# Editing a nanobody against SprT

Target, protein SprT from Salmonella paratyphi C: MKTPRLPIAIQQAVMRRLRENLAQANLKLDRHYPEPKLVYTQRGTSAGTAWLESYEIRLNPVLLLENIDTFIAEVVPHELAHLLVWKHFGRKAPHGKEWKWMMESVLGVPARRTHQFALQSVRRNTFPYHCQCQQNQLTVRRHNRVVRGEAVYRCVHCGEPLVAG

Starting nanobody binder, numbered sequentially along the chain: EVQVVESGGGLVQPGGSLRLSCAASGFTFPFSALPIAWYRQAPGNQHERVAIILPGGRTYYRDSVKGRFTISRDNAKNTGYLQMNSLKSEDTAVYYCATQEKWPSGDYVELKYWGQGTQVTVSS

The predicted pose of the binder on its target:
């Protein structure tokens, strides 16, 4: 599979999220941890990786382009938390109590081992929708657009319209 | 406003090939961040999705066209393509290109913008 070109606007949105999370962490921890290097070299099925000794985050640009909002909301803080745990506590279990605390108490993001569904636990205003093959959560704005007849959302996998419930 | 224009339809014999093009314009977000879908409609039938290509290159195909049709895109030309090989009479339809104004969020798309369609006729 060819590595997709990543639009500048998306890279800027990723960096804004990273800088916001880092600033929040530095304020809460009373520290001045540096900004990590962030590159788009992660491949395969992993959304991203944190490389402790080089102090860098590697994001998967293919998965990012398919899940932009989720990546920005969940994957960026997930990988930053690994780097911050290492800087703050030293080498610890990757998804242990220190990482969970960093995610939930410092960054305000649910500590999920996978990069799924963190948006809905941070935001309690989502509505369930389904098709024949899967369930999805729509934001209040998207739900209201469906109710008003202004939008139809379709499953990527099966192509069918999503139905509330 | 996003606009898409289909071209490349025509009359072809069974077993033949056509390549459809979907020229996109008017988008605020980079074309490479947008999904491109092909739908078709035969007389008396509902629209059905033929194929979709997502940002990042992942594709999904209708079962009846798998192995015969290939969806692709050229981001430098803001153009999507549907290569149709081994055409059958049941592929006769108006083919529509569809996209949306923003990148997709998760496992669903809106596909708000549709072209006028291009006729594909497969007959002996």
């Amino acid at each position: 599979m060819k590595t997709p070109r990543l639009p500048i606007a998306i890279q800027q949105a990723v960096m804004r999220r990273l800088r916001e999370n880092l600033a929040q962490a530095n304020l809460k921890l009373d520290r001045h941890y540096p900004e990590p290097k962030l590159v788009y070299t992660q491949r395969g099925t992993s959304a991203g990786t944190a490389w402790l000794e080089s102090y860098e985050i590697r994001l998967n640009p293919v998965l990012l382009l398919e899940n932009i909002d989720t990546f920005i909301a969940e994957v960026v803080p997930h990988e930053l938390a690994h780097l911050l745990v290492w800087k703050h506590f030293g080498r610890k279990a990757p998804h242990g109590k220190e990482w969970k605390w960093m995610m939930e108490s410092v960054l305000g993001v649910p500590a999920r081992r996978t990069h799924q569904f963190a948006l809905q636990s941070v935001r309690r205003n989502t509505f369930p929708y389904h098709c024949q093959c899967q369930q999805n959560q729509l934001t209040v704005r998207r739900h209201n657009r469906v109710v008003r007849g202004e939008a139809v959302y379709r499953c990527v996998h099966c192509g069918e319209p999503l139905v509330a419930g | 406003e996003v606009q898409v224009v289909e071209s490349g339809g025509g009359l072809v014999q069974p077993g033949g090939s056509l390549r459809l093009s979907c020229a996109a314009s008017g988008f605020t977000f980079p074309f490479s961040a947008l999904p491109i879908a092909w739908y078709r409609q035969a007389p008396g039938n509902q629209h059905e999705r033929v194929a979709i290509i997502l940002p990042g290159g992942r594709t999904y195909y209708r079962d009846s066209v798998k192995g015969r049709f290939t969806i692709s895109r050229d981001n430098a030309k803001n153009t999507g393509y549907l290569q149709m090989n081994s055409l059958k009479s049941e592929d006769t339809a108006v083919y529509y290109c569809a996209t949306q104004e923003k990148w997709p969020s998760g496992d669903y798309v809106e596909l708000k913008y549709w072209g006028q369609g291009t006729q594909v006729t497969v007959s002996s």

Every structure and binding outcome here is computed by a model rather than measured.

## Phenylalanine in place of Leu54, isoleucine in place of Tyr60, valine in place of Asp107

In which direction do these binder edits shift predicted affinity?

Result: Sharply downward, so the starting design remains the running best. Originally, Leu54 and Tyr60 in CDR2 rest against target Val156, and Asp107 in CDR3 pairs with its backbone. The edited binder cannot be placed reliably, leaving the cause unclear.

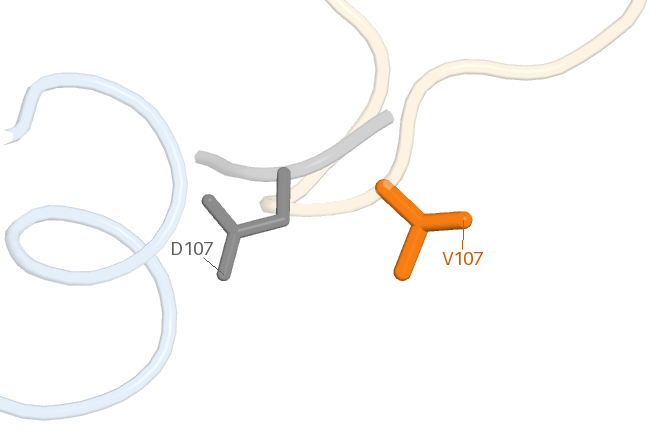
Valine in place of Asp107, with the old binder overlaid on the new pose, the old side chain gray and the new orange; target residues, otherwise blue, are too distant to appear. The close-ups each come from a single predicted structure, whose polar contacts are dashed; a bond that most other predictions lack is treated as absent in the text.

## Valine in place of Pro55, leucine in place of Trp103, tryptophan in place of Val109

Does this design enhance predicted binding?

Result: No, it reduces it. In the running best, Pro55 touches target Leu65, Trp103 touches target Ile10 and Ile68, and Val109 pairs backbones with target Arg154. No dependable pose emerges to show which contacts survive.

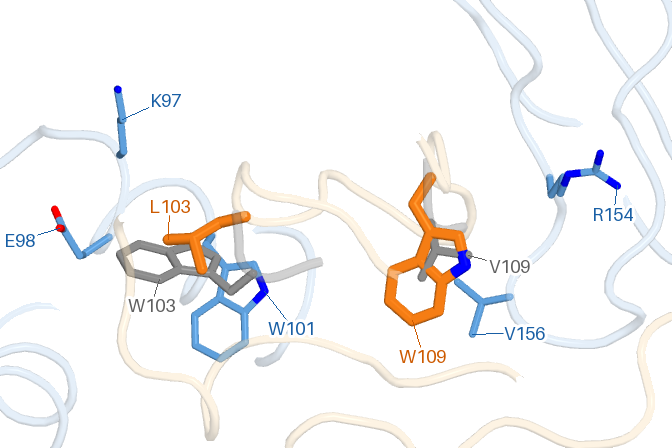
Leucine in place of Trp103 and tryptophan in place of Val109, overlaid, with target Lys97, Glu98, Trp101, Arg154 and Val156.

## Leucine in place of Trp103

Should this CDR3 edit count as a predicted gain of binding?

Result: No, it is about neutral and is not kept. Leucine meets target Thr45 and Gln116 instead of Ile10 and Ile68, suggesting that the tryptophan's particular contacts are dispensable.

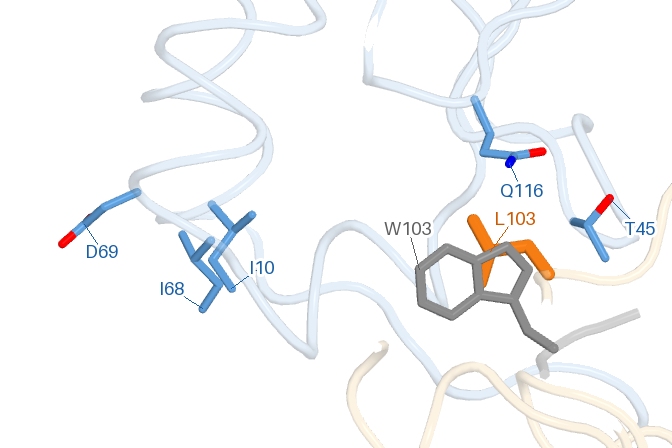
Leucine in place of Trp103, with target Ile10, Thr45, Ile68 and Gln116.

## Serine in place of Phe29, phenylalanine in place of Tyr108, isoleucine in place of Val109

What affinity change is expected for this design?

Result: None to speak of, and the running best stands. Phe108 keeps the ring's packing without the hydrogen bond to target Arg142, Ile109 adds contact with target Val156, and position 29 still has no stable partner. The binder shifts, losing its Arg58 salt bridge to target Glu66.

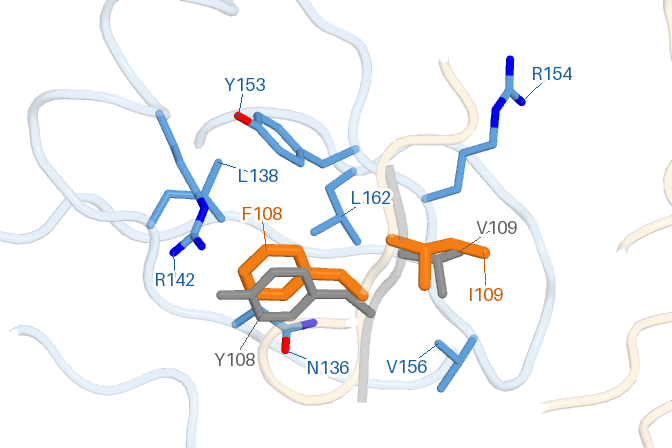
Phenylalanine in place of Tyr108 and isoleucine in place of Val109, overlaid, with target Arg142, Tyr153, Arg154 and Val156.

## Phenylalanine in place of Tyr108

Which way is this edit alone predicted to move affinity?

Result: Upward, and this design becomes the running best. Either ring nestles among target Asn136, Leu138, Arg142, Tyr153 and Leu162, but phenylalanine lacks the hydroxyl that bonds to Arg142. In this partly hydrophobic pocket, that bond may not repay the cost of stripping water from the hydroxyl.

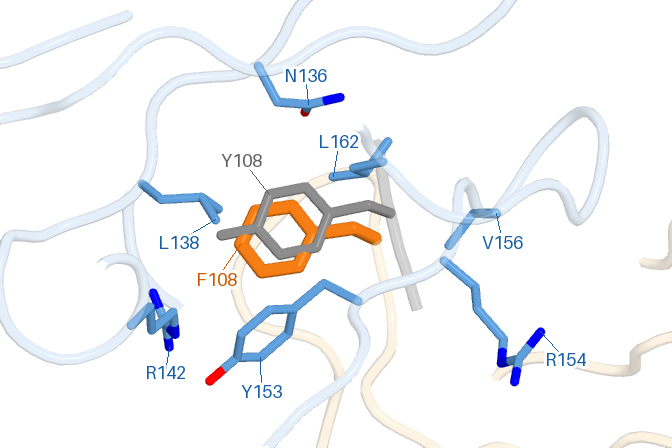
Phenylalanine in place of Tyr108, with target Asn136, Leu138, Arg142, Tyr153 and Leu162.

## Tyrosine in place of Trp103

Does the smaller aromatic ring enhance modelled binding?

Result: No, it weakens it. Trp103 lies against target Ile10, Ala13 and Ile68 and hydrogen-bonds to Asp69, whereas tyrosine only grazes target Ala73. The binder also moves, separating its Leu54 from target Val156 and breaking its Ser105 bond to target Arg142, which may explain the loss.

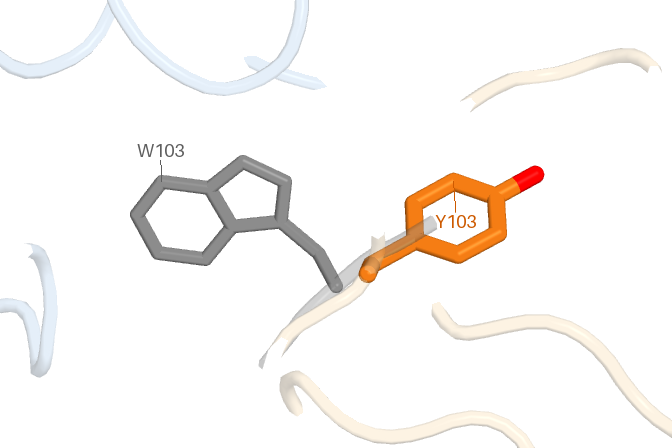
Tyrosine in place of Trp103, overlaid, with no target residue near enough to draw.

## Glutamate in place of Trp103, asparagine in place of Asp107, methionine in place of Val109

Is this design predicted to gain binding?

Result: No, it is roughly neutral and is set aside. Glu103 gives up the tryptophan's contacts, while Asn107 gains packing and hydrogen bonds with target Gln134. Met109 retains the backbone bond to target Arg154 but leans on target Val156. Gains and losses may cancel.

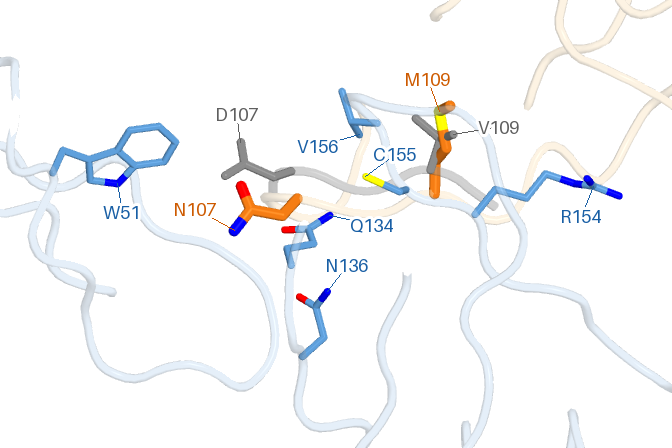
Asparagine in place of Asp107 and methionine in place of Val109, overlaid, with target Gln134, Arg154 and Val156.

## Serine in place of Phe29

What is the expected effect of this CDR1 edit on affinity?

Result: A decrease, so the running best holds. Neither side chain touches the target consistently, and the contacts do not explain the drop.

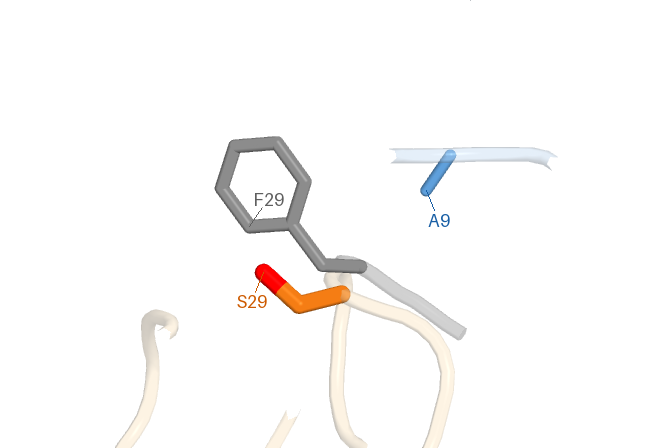
Serine in place of Phe29, with target Ala9.

## Glycine in place of Pro30, proline in place of Gly106, asparagine in place of Asp107

In which direction does computed affinity move?

Result: Slightly upward, and all three edits join the running best. Asn107 keeps the backbone pairing with target Val156 and adds packing and a backbone hydrogen bond to target Gln134. Gly30 loosens contact with target Ala9, while Pro106, as lightly engaged as glycine, may stiffen CDR3. No single edit can be credited.

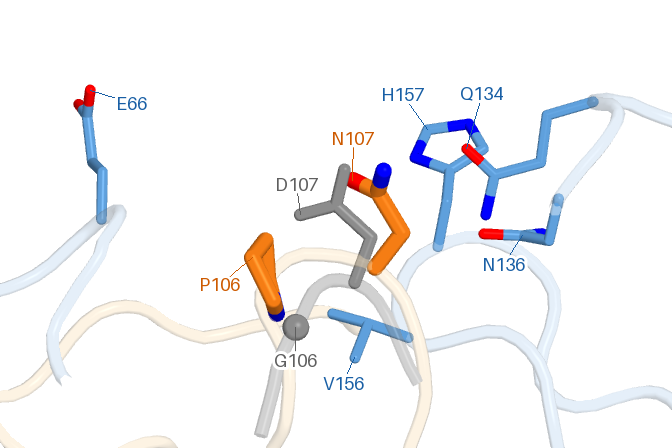
Asparagine in place of Asp107 and proline in place of Gly106, with target Glu66, Gln134 and Val156.

## Aspartate in place of Glu101, glutamate in place of Trp103, methionine in place of Val109

Do these CDR3 edits enhance predicted binding?

Result: No, they reduce it. Position 103 loses its hold on target Ala13, Ile68, Asp69 and Ile72, Met109 moves its packing from target Arg154 to Val156, and position 101 remains unengaged. Binder Lys102 also approaches target Arg142, possibly adding repulsion between positive charges.

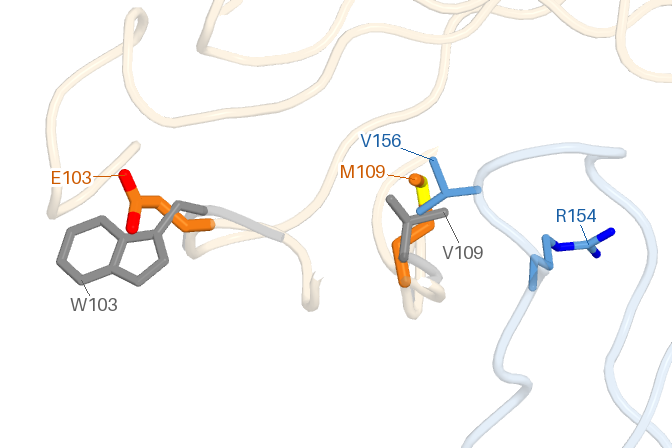
Methionine in place of Val109 and glutamate in place of Trp103, overlaid, with target Arg154 and Val156.

## Isoleucine in place of Leu54, threonine in place of Trp103, histidine in place of Pro106

Should this design be considered a modelled gain of binding?

Result: No, it about matches the running best, which stays. Ile54 preserves the hydrophobic contact with target Val156, which His106 merely brushes. Thr103 has no lasting partner, again hinting that the tryptophan's contacts can be spared.

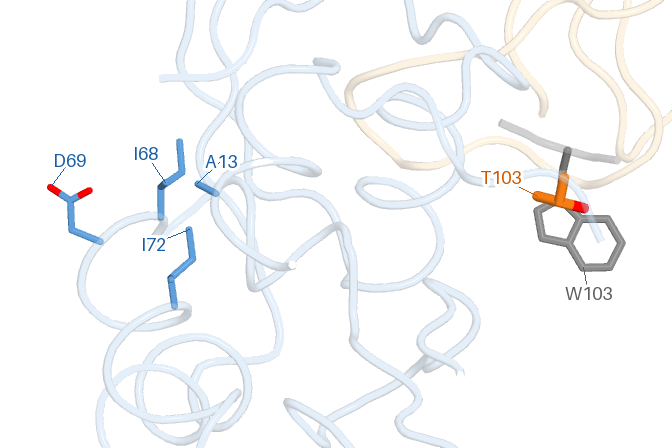
Threonine in place of Trp103, with target Ala13, Ile68, Asp69 and Ile72.

## Leucine in place of Trp103, isoleucine in place of Val109, alanine in place of Lys112

What change in affinity is expected here?

Result: A large decrease. Leu103 loses the tryptophan's contacts, and Ile109 keeps the backbone bond to target Arg154 but not the packing. Ala112 removes a positive charge near target Arg145, yet binder Lys102 moves close to that arginine, perhaps undoing any relief. The edits' separate effects are unknown.

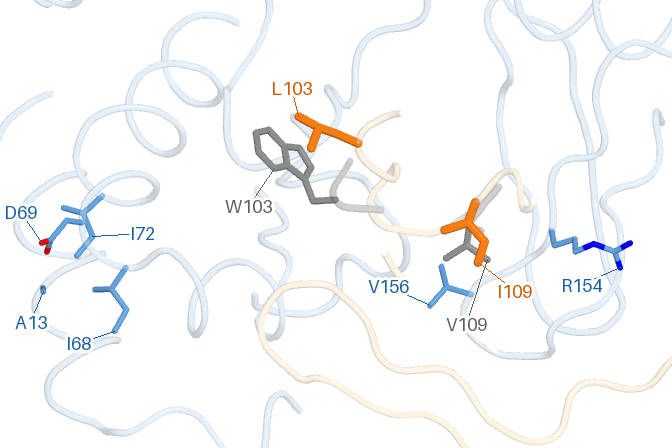
Isoleucine in place of Val109 and leucine in place of Trp103, with target Ile68, Ile72, Arg154 and Val156.

## Methionine in place of Val109

Which way does this edit shift predicted affinity?

Result: Neither way to any real extent, so valine stays. The pose changes and side-chain packing moves from target Arg154 to Val156, but the backbone bond to Arg154 persists. That bond may matter more than the exact packing.

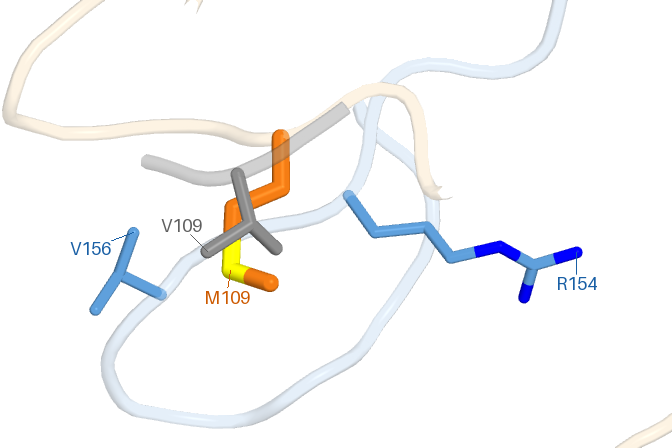
Methionine in place of Val109, overlaid, with target Arg154 and Val156.

## Serine in place of Phe29, aspartate in place of Gln100, glutamate in place of Trp103

Does this combination enhance computed binding?

Result: Yes, slightly, making it the running best. None of the new residues holds a steady target contact and the tryptophan's are lost, so contacts do not explain the gain. Added negative charge might suit this arginine-rich site, although earlier designs with Glu103 show no improvement.

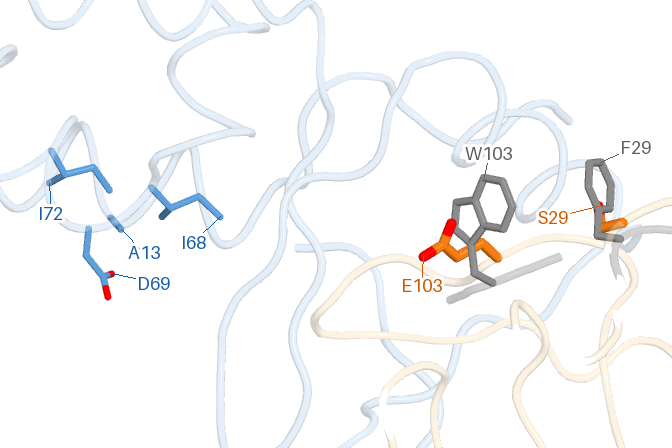
Glutamate in place of Trp103 and serine in place of Phe29, with target Ala13, Ile68, Asp69 and Ile72.

## Lysine in place of Tyr60, aspartate in place of Asn107, isoleucine in place of Val109

Do these edits amount to a predicted gain of binding?

Result: No, they bring a large loss. Lys60 still reaches target Val156 and His157, and Ile109 adds packing, but Asp107 loses the backbone bond to target Gln134 and binder Leu54 leaves target Val156. A charged lysine may be a poor cover for that hydrophobic valine.

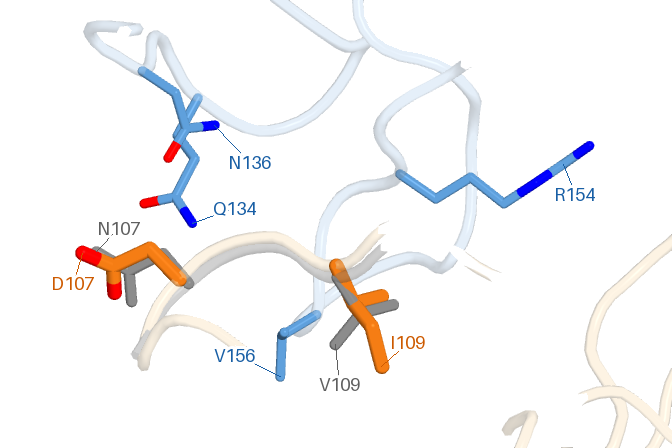
Aspartate in place of Asn107 and isoleucine in place of Val109, with target Gln134, Arg154 and Val156.

## Tyrosine in place of Glu103, aspartate in place of Asn107, tyrosine in place of Phe108

How is affinity expected to change?

Result: It decreases. Position 103 stays unengaged, Asp107 keeps both backbone bonds, and Tyr108 regains the hydrogen bond to target Arg142. The drop fits the earlier preference for phenylalanine, though the other edits may contribute.

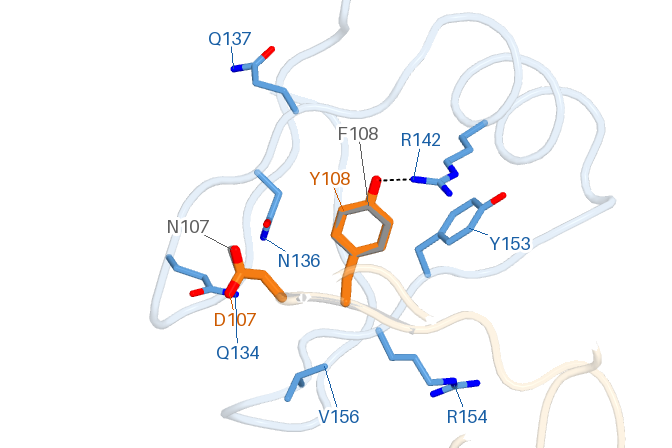
Tyrosine in place of Phe108 and aspartate in place of Asn107, with target Gln134, Arg142, Tyr153 and Val156.

## Arginine in place of Ser105

In which direction does this CDR3 edit move modelled affinity?

Result: Neither; it is about unchanged, and serine stays. Arginine trades the hydrogen bond to target Arg142 for packing against it, and repulsion between the like charges may offset the added contact.

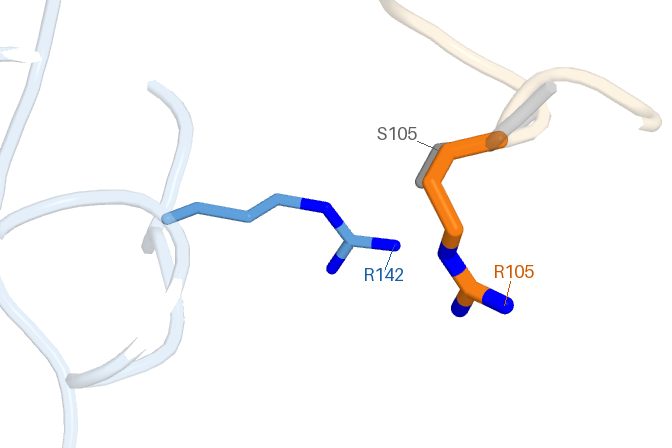
Arginine in place of Ser105, with target Arg142.

## Isoleucine in place of Tyr60

Does this CDR2 edit enhance predicted binding?

Result: No, it reduces it slightly. Tyrosine spans target Val156 and His157, while isoleucine reaches only Val156, and binder Leu54 loses its contact there. The broad ring probably covers this loop better.

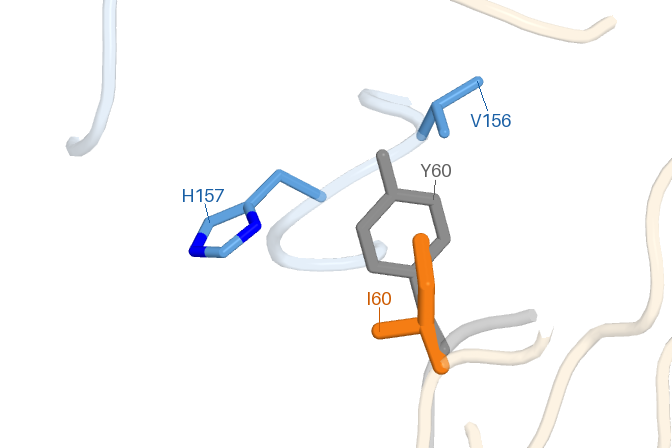
Isoleucine in place of Tyr60, with target Val156 and His157.

## Tyrosine in place of Ile52, leucine in place of Tyr60, phenylalanine in place of Glu110

Should this design be expected to gain binding?

Result: No, it is predicted to lose binding. Tyr52 adds packing against target Val156 and Gly159, and Leu60 keeps the old ring's partners. Phe110 lies against target Ala151 and Tyr153 but cannot form glutamate's salt bridge with target Arg145, a plausible cost that is not tested alone.

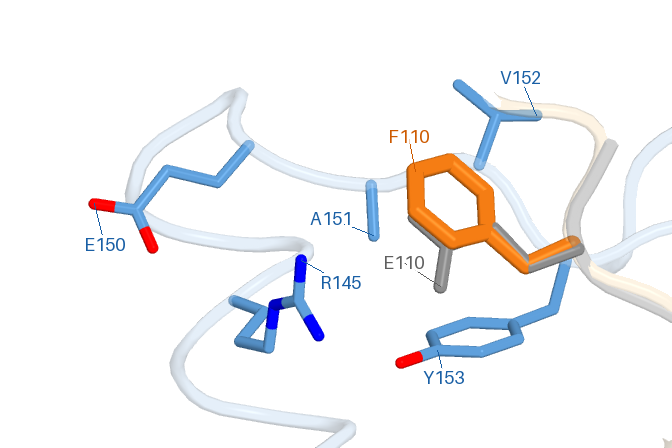
Phenylalanine in place of Glu110, with target Arg145, Ala151 and Tyr153.

## Which design is best overall?

The final running best is: EVQVVESGGGLVQPGGSLRLSCAASGFTSGFSALPIAWYRQAPGNQHERVAIILPGGRTYYRDSVKGRFTISRDNAKNTGYLQMNSLKSEDTAVYYCATDEKEPSPNFVELKYWGQGTQVTVSS

It carries Ser29, Gly30, Asp100, Glu103, Pro106, Asn107 and Phe108. Its predicted binding is far better than the starting design's, with moderate confidence in the modelled interface.

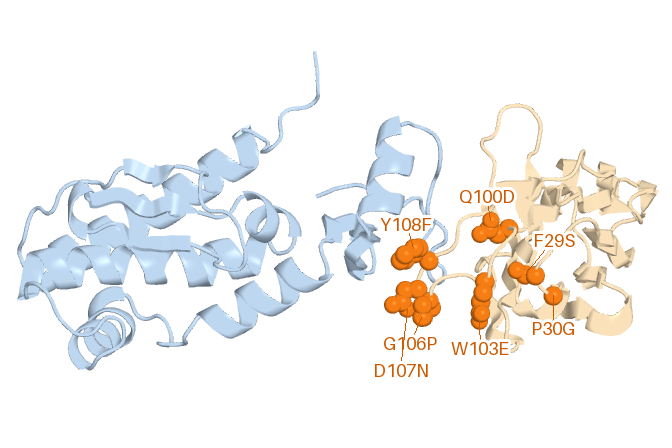
The final complex, with the target pale blue, the binder pale orange and side chains that differ from the start as orange spheres.

## What does this target want from a binder?

The predictions favor a CDR3 that pairs its backbone, at positions 107 and 109, with target Val156 and Arg154, and sets Phe108 into the pocket around target Leu138, Tyr153 and Leu162. Removing that ring's hydroxyl is the only edit that helps on its own. Asparagine looks suitable at 107, on evidence from combined edits, and valine or methionine serves at 109.

Around this core, the favored binder covers target Val156 with hydrophobic Leu54 and aromatic Tyr60, while framework Arg49 hydrogen-bonds to the backbone of target Cys155, Val156 and His157. Binder Ser105 bonds to target Arg142, though arginine is tolerated there, and acidic Glu110 pairs with target Arg145. Binder position 103 need not touch the target.

The predictions disfavor tyrosine at binder positions 103 and 108, and every tested design that replaces Tyr60. More tentatively, they favor keeping the Glu110 salt bridge over trading it for hydrophobic packing.